# A minibinder against a Cytophagales acetyltransferase, mutation by mutation

The surface our binder covers, on an acetyltransferase from Cytophagales, is part greasy and part acidic. A tryptophan and a leucine on strands join a proline and a leucine in a loop to offer a nonpolar patch, with a glutamate and an aspartate nearby. Every structure and binding outcome here is a computer prediction, not a measurement.

Target sequence: MPITSIAYAELPAATQSTLGQLTHAEFGHVPIVQQYQWATPDWSMLLHDDQGQLMAFYNLVLRTVTFDGHPVQLAGLNNVITPPALRGHGYAKQLLLATEPQWWEPLGAQHGLLVCADHMMPYYRKLGWYPVEAALYFSQPDGQHHRFESNVMLRSPSALQVHPAEIDLGGLPW

Starting minibinder, 67 residues: MVEEVERLFEEVKEAYQKNPRFENTYRLLAIIYERYMAKVKAGKASEEVAKFLISLARGLLKRLRAS

Folding the sequences together gives this model.
């Protein structure tokens, strides 16, 4: 099955619209999603079948943030979605596992970071993500600083884990 | 592919000078570009990395020219 790895801004407008519609259907009712403005993706990974049907996608926000005041380059995992009719076949897992090496090289991330609901933590743990107890901060367009009250999980290219006390996203959340 | 990477990076630099938006993306592109060009000089350039640079540069150009 073909995989596309591409800058989000380079996607055709129709494809961006499809991804946005799926994102809104999945998360548009969640109060925190409605409350804040969210980062525009920098990069997209798409899995299609041989007939061009979208099987799964995810986006990345590529950003230098701080861990305990120190700069860290992150791949911010966002919008991991399988269309509802295609769920239960591991397409998103397949896409994540096949494309994760690109986060480290050439995209230059030191770690992956996601936030998720409690019920999704077992899914990401099976993919090698680990939870951290960090206080997570982000901002909004007016510069207001907020604390993100959610589960924070990291992914690292080595077996060594990092456990910062504070993470500052330095911008819009993902 | 090297020629296209070089051309696109010069276009991004010019667009960024006129509209210095998306600094994080620009700095990432520059880091990857410098590493790639060092590999080119060593005769070890990766076509895979060139494809990433081209896509990142084209995407950033679209954003800089649209904003």

The binder's second and third helices meet this surface. Its Leu28, Ile32, Val49, Phe52 and Leu56 cover the target's Trp43, Leu62, Pro106 and Leu107, while its Thr25, Ser55, Arg58 and Arg63 engage the target's Glu10 and Asp42. We compare each variant with the template, the best design so far.

## L56F

Does L56F bring about stronger binding than that of the starting design?

Prediction: No, binding weakens greatly.

The binder's Leu56, in helix 3, rests against the target's Trp43. Phenylalanine keeps that contact and also reaches target Leu62, but look at the neighbors. Binder Ser55 loses its hydrogen bond to Glu10 and its packing against Trp43, and binder Arg58 loses its salt bridge to Glu10. The rigid ring probably nudges the helix out of place.

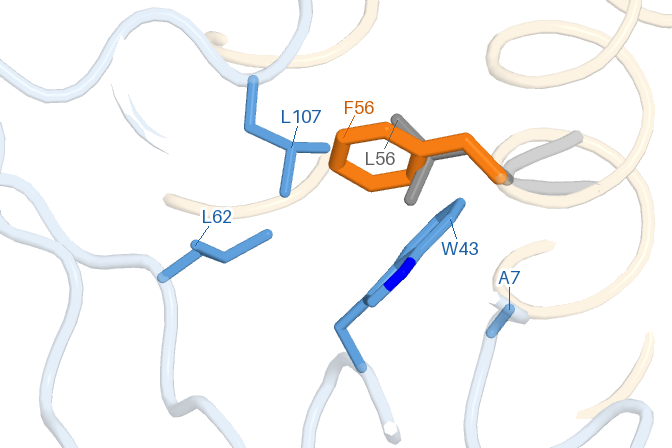
L56F near target Trp43 and Leu62, with the old side chain gray, the new one orange and target residues blue. Throughout, dashed lines are the polar contacts of just the one model drawn; the text counts only contacts that most of the models share.

## R63V

Does R63V leave binding unchanged?

Prediction: No, binding goes down sharply.

Late in helix 3, the binder's Arg63 lies against target Ala9 and forms a salt bridge with target Asp42. Valine has neither the reach nor the charge for that pairing, which may be why the variant cannot be placed reliably on the target.

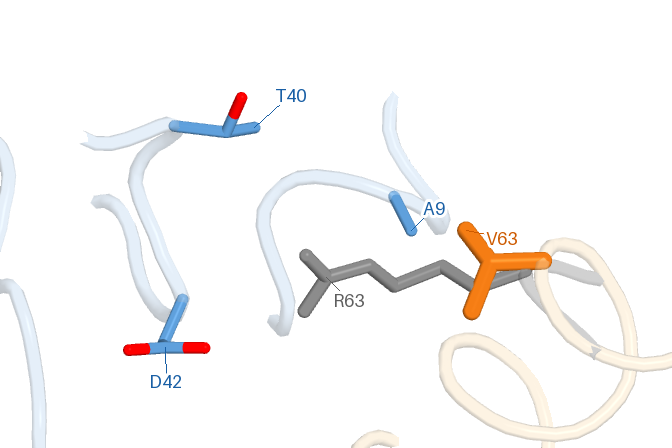
R63V laid onto the template's pose, beside target Ala9, Thr40 and Asp42.

## K62H

What is the expected effect of K62H on binding?

Prediction: It should diminish binding greatly.

The binder's Lys62, in helix 3, only grazes target Ala9 and Glu10, yet with histidine no dependable binding arrangement emerges. Such light contacts do not explain the drop, though losing positive charge near an acidic surface may contribute.

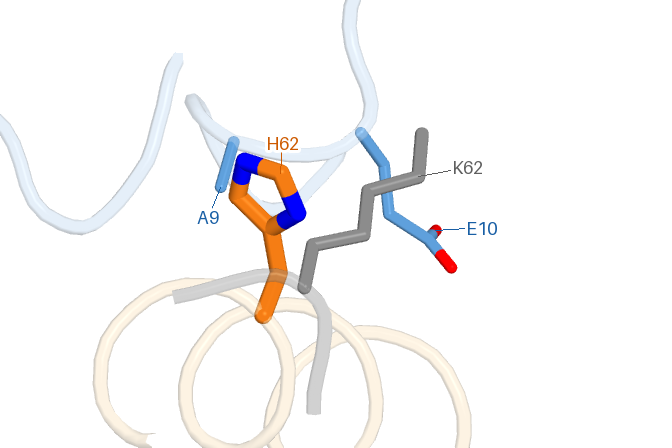
K62H beside target Ala9 and Glu10.

## S55E

Does S55E give stronger binding than the template?

Prediction: No, binding becomes far weaker.

From helix 3, the binder's Ser55 hydrogen-bonds to the target's Ala7 backbone and to Glu10, and nestles against Trp43. With glutamate, the binder's placement is uncertain. A longer, negative side chain plausibly crowds this spot and repels Glu10.

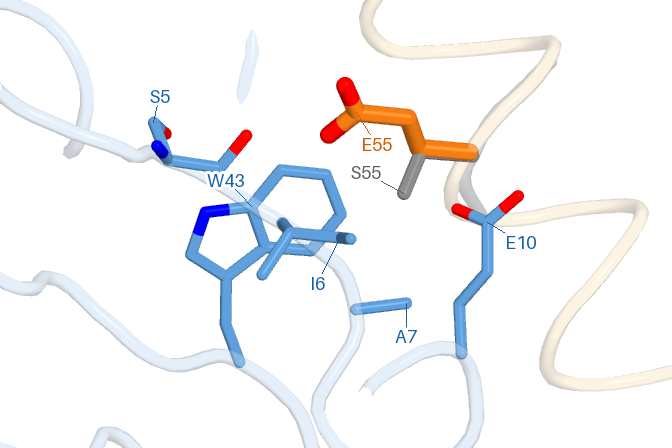
S55E laid onto the template's pose, near target Ala7, Glu10 and Trp43.

## R58E

Does binding stay the same with R58E?

Prediction: No, it falls steeply.

The binder's Arg58, also in helix 3, lies along target Glu10 and pairs with its charge. The mutation would set one acid against another, and that repulsion is a likely reason the variant finds no convincing position.

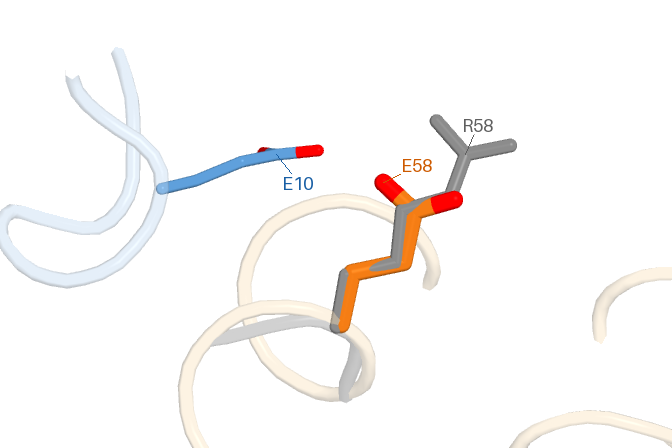
R58E laid onto the template's pose, next to target Glu10.

## R63F

What should we expect R63F to do?

Prediction: It should greatly reduce binding.

Phenylalanine offers more bulk than valine in place of the binder's Arg63, but again no trustworthy complex results. Nonpolar bulk near target Ala9 apparently cannot replace the salt bridge to Asp42.

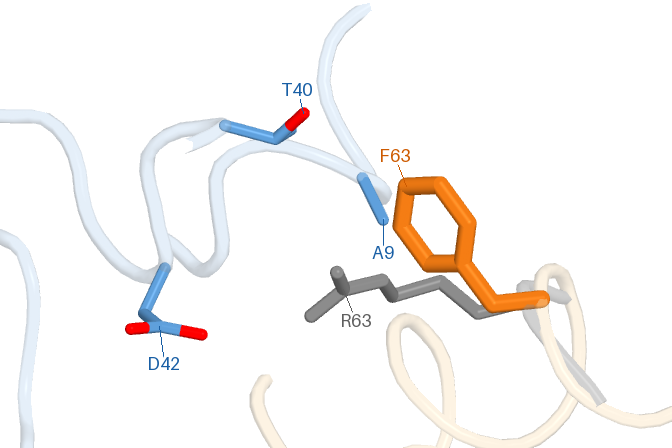
R63F laid onto the template's pose, beside target Ala9, Thr40 and Asp42.

## G59R

Does G59R strengthen binding over the template?

Prediction: No, binding is much weaker.

The binder's Gly59, in helix 3, skims target Ala7, Ala9 and Glu10. You might expect an arginine to pair with Glu10, but the variant has no well-defined placement. Having no side chain here may be what lets the helix lie close.

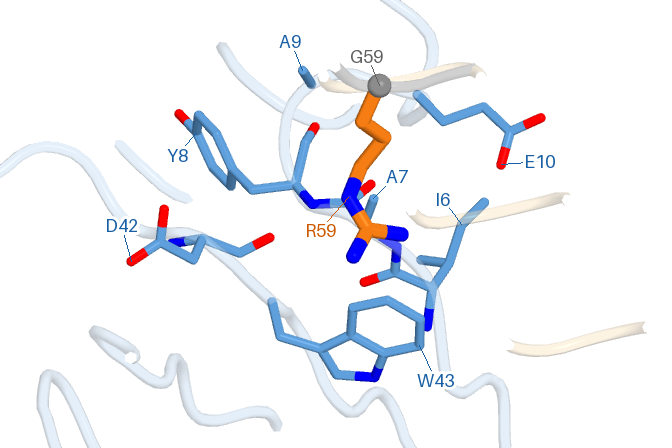
G59R laid onto the template's pose, among target Ala7, Ala9, Glu10, Asp42 and Trp43.

## I32L

Does I32L leave binding unchanged?

Prediction: No, binding goes up.

In helix 2, the binder's Ile32 leans on target Leu107, and leucine does the same. Elsewhere, binder Arg58 loses its salt bridge to Glu10, so that bridge seems dispensable. The contacts do not account for the gain, although leucine generally suits a helix better than isoleucine does. We carry I32L forward in the template.

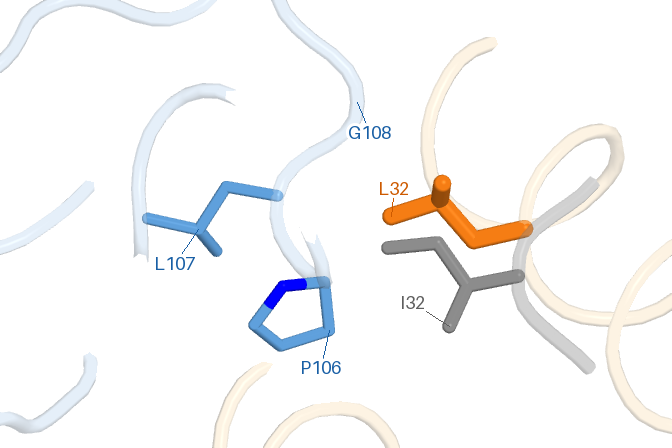
I32L beside target Pro106, Leu107 and Gly108.

## R63Q

In short, what effect do we expect from R63Q?

Prediction: It should diminish binding.

Glutamine keeps the contact that binder Arg63 makes with target Ala9 but gives up the salt bridge to Asp42. Binder Arg58 regains its bridge to Glu10, and binder Lys62 adds a hydrogen bond to the backbone of target Leu11, yet these do not compensate. Together with valine and phenylalanine, this suggests that the position needs its positive charge.

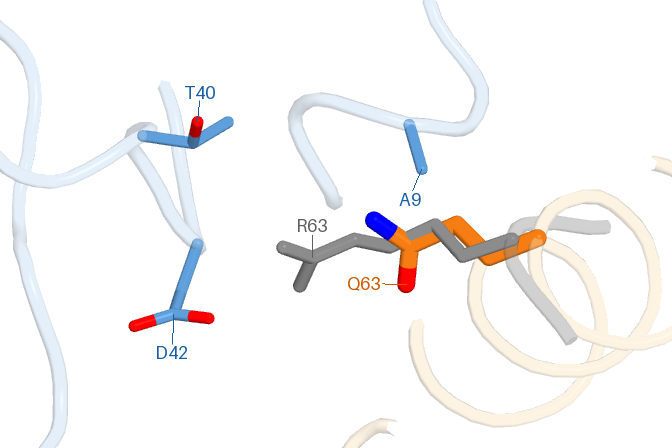
R63Q beside target Ala9, Thr40 and Asp42.

## F52Y

Does F52Y bring about stronger binding than the template's?

Prediction: No, binding weakens severely.

The binder's Phe52, in helix 3, sits among target Trp43, Gln102, Pro106 and Leu107. Tyrosine adds a hydrogen bond to Gln102 but loses touch with Leu107. Accommodating the hydroxyl probably costs more in nonpolar packing than the new bond repays.

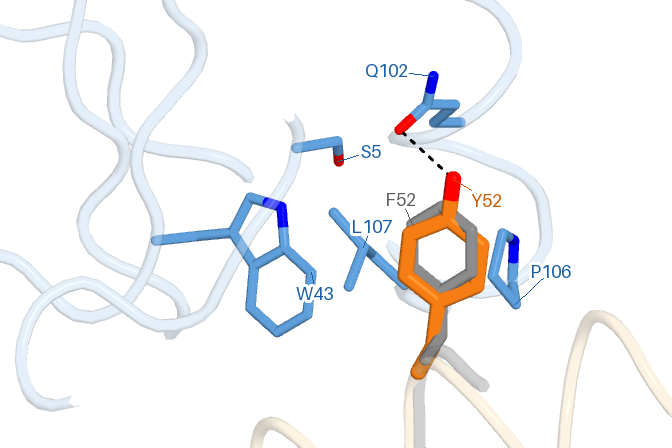
F52Y among target Trp43, Gln102, Pro106 and Leu107.

## V49A

Is binding unchanged by V49A?

Prediction: No, binding rises.

The binder's Val49, in helix 3, presses on target Pro106, whereas alanine only brushes it. Less contact is no explanation in itself. Perhaps alanine steadies the helix or lets its neighbors settle more comfortably. V49A joins I32L in the template.

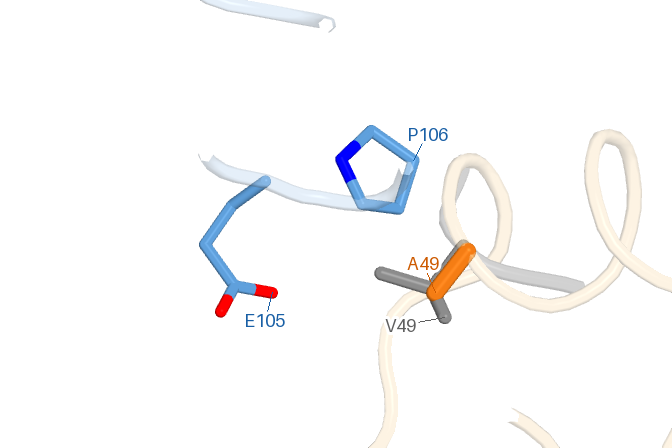
V49A beside target Glu105 and Pro106.

## L56M

What is the expected effect of L56M?

Prediction: It should have essentially no effect.

Methionine rests on target Trp43 as the binder's Leu56 does. Contacts appear between binder Leu28 and target Gln73, and between binder Glu48 and target Pro106, without clear benefit. A flexible chain seems to be tolerated where the phenylalanine ring is not. The template keeps leucine.

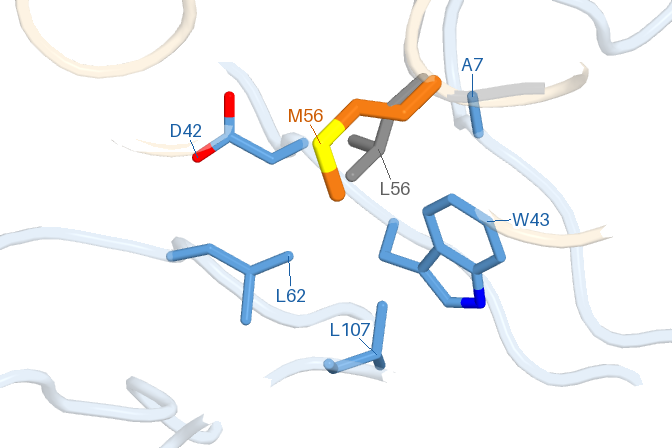
L56M near target Trp43, Leu62 and Leu107.

## S55E with I32L+V49A in place

Does S55E give stronger binding now that the template carries I32L+V49A?

Prediction: No, binding again weakens greatly.

The binder adopts a different pose, in which Glu55 makes no lasting contact with the target. Serine's links to target Ala7, Glu10 and Trp43 are gone, which supports the idea that this spot calls for a small polar residue.

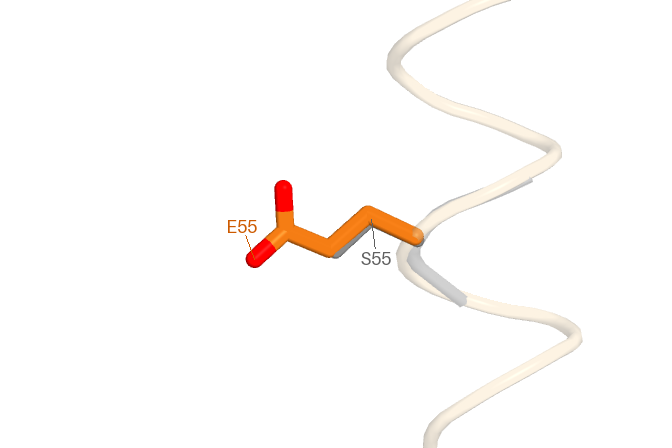
S55E with the template laid onto the variant's pose, and no target residue near enough to draw.

## L28V

Does L28V leave binding where it is?

Prediction: No, binding goes up substantially.

In helix 2, the binder's Leu28 touches target Leu62. Valine keeps that contact and adds one with the target's own Arg63. Binder Asn24 also gains a hydrogen bond to the backbone of target Gly170, and binder Leu56 now reaches target Leu62. The shorter side chain may let both helices settle closer. We carry L28V forward.

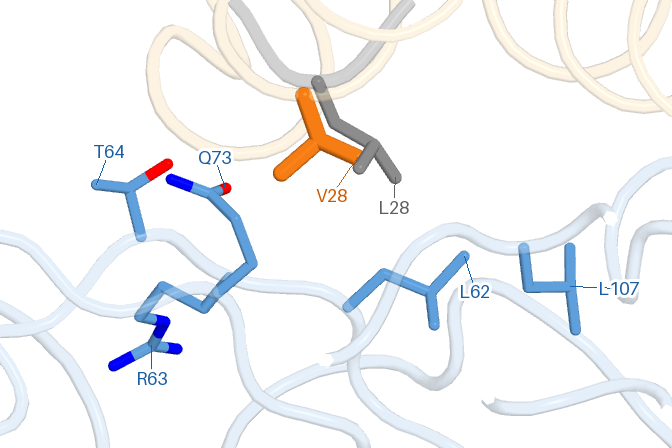
L28V near target Leu62, Arg63, Thr64 and Gln73.

## L32K

What do we expect L32K to do to binding?

Prediction: It should reduce binding.

Like the binder's Leu32, lysine lies against target Leu107, and it adds a hydrogen bond to that residue's backbone. The cost of placing a charge beside a nonpolar patch probably outweighs the new bond, and the template keeps leucine.

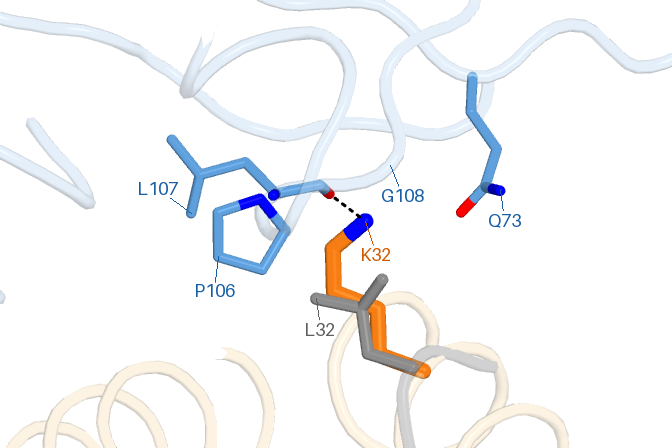
L32K beside target Pro106, Leu107 and Gly108.

## L28V+I32L+V49A

The best design overall is L28V+I32L+V49A. Its interface is modelled with confidence, and it is predicted to bind far better than the starting design.

Final sequence: MVEEVERLFEEVKEAYQKNPRFENTYRVLAILYERYMAKVKAGKASEEAAKFLISLARGLLKRLRAS

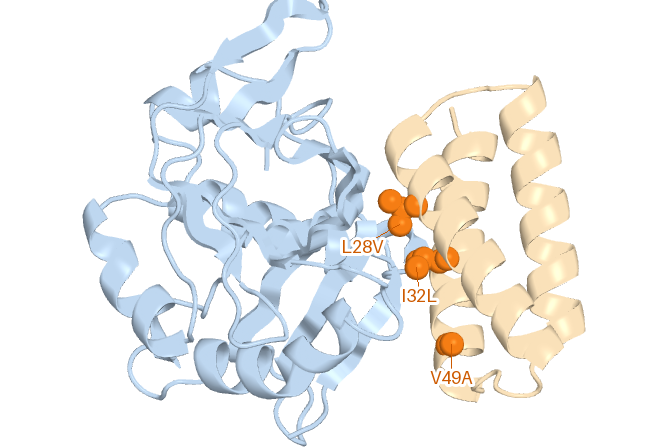
The whole complex, with the target pale blue, the binder pale orange and the side chains of L28V+I32L+V49A as orange spheres.

So what does this target want from a binder? Over the nonpolar patch, the predictions favor phenylalanine at binder position 52 and leucine or methionine at 56. Around them they prefer modest aliphatic side chains: Val28, Leu32 and Ala49.

Toward the target's acidic residues, they favor a small hydrogen-bonding Ser55, a compact Gly59, and positive side chains at 58, 62 and 63, with binder Arg63 pairing with target Asp42. Binder Thr25 also bonds to Asp42, though no variant tests it.

The predictions argue against glutamate at 55 or 58, arginine at 59, histidine at 62, an uncharged residue at 63, a ring at 56, a hydroxyl on the ring at 52 and lysine at 32. Those last two each add a hydrogen bond and still lower predicted binding, so always ask what a new contact costs the fit around it.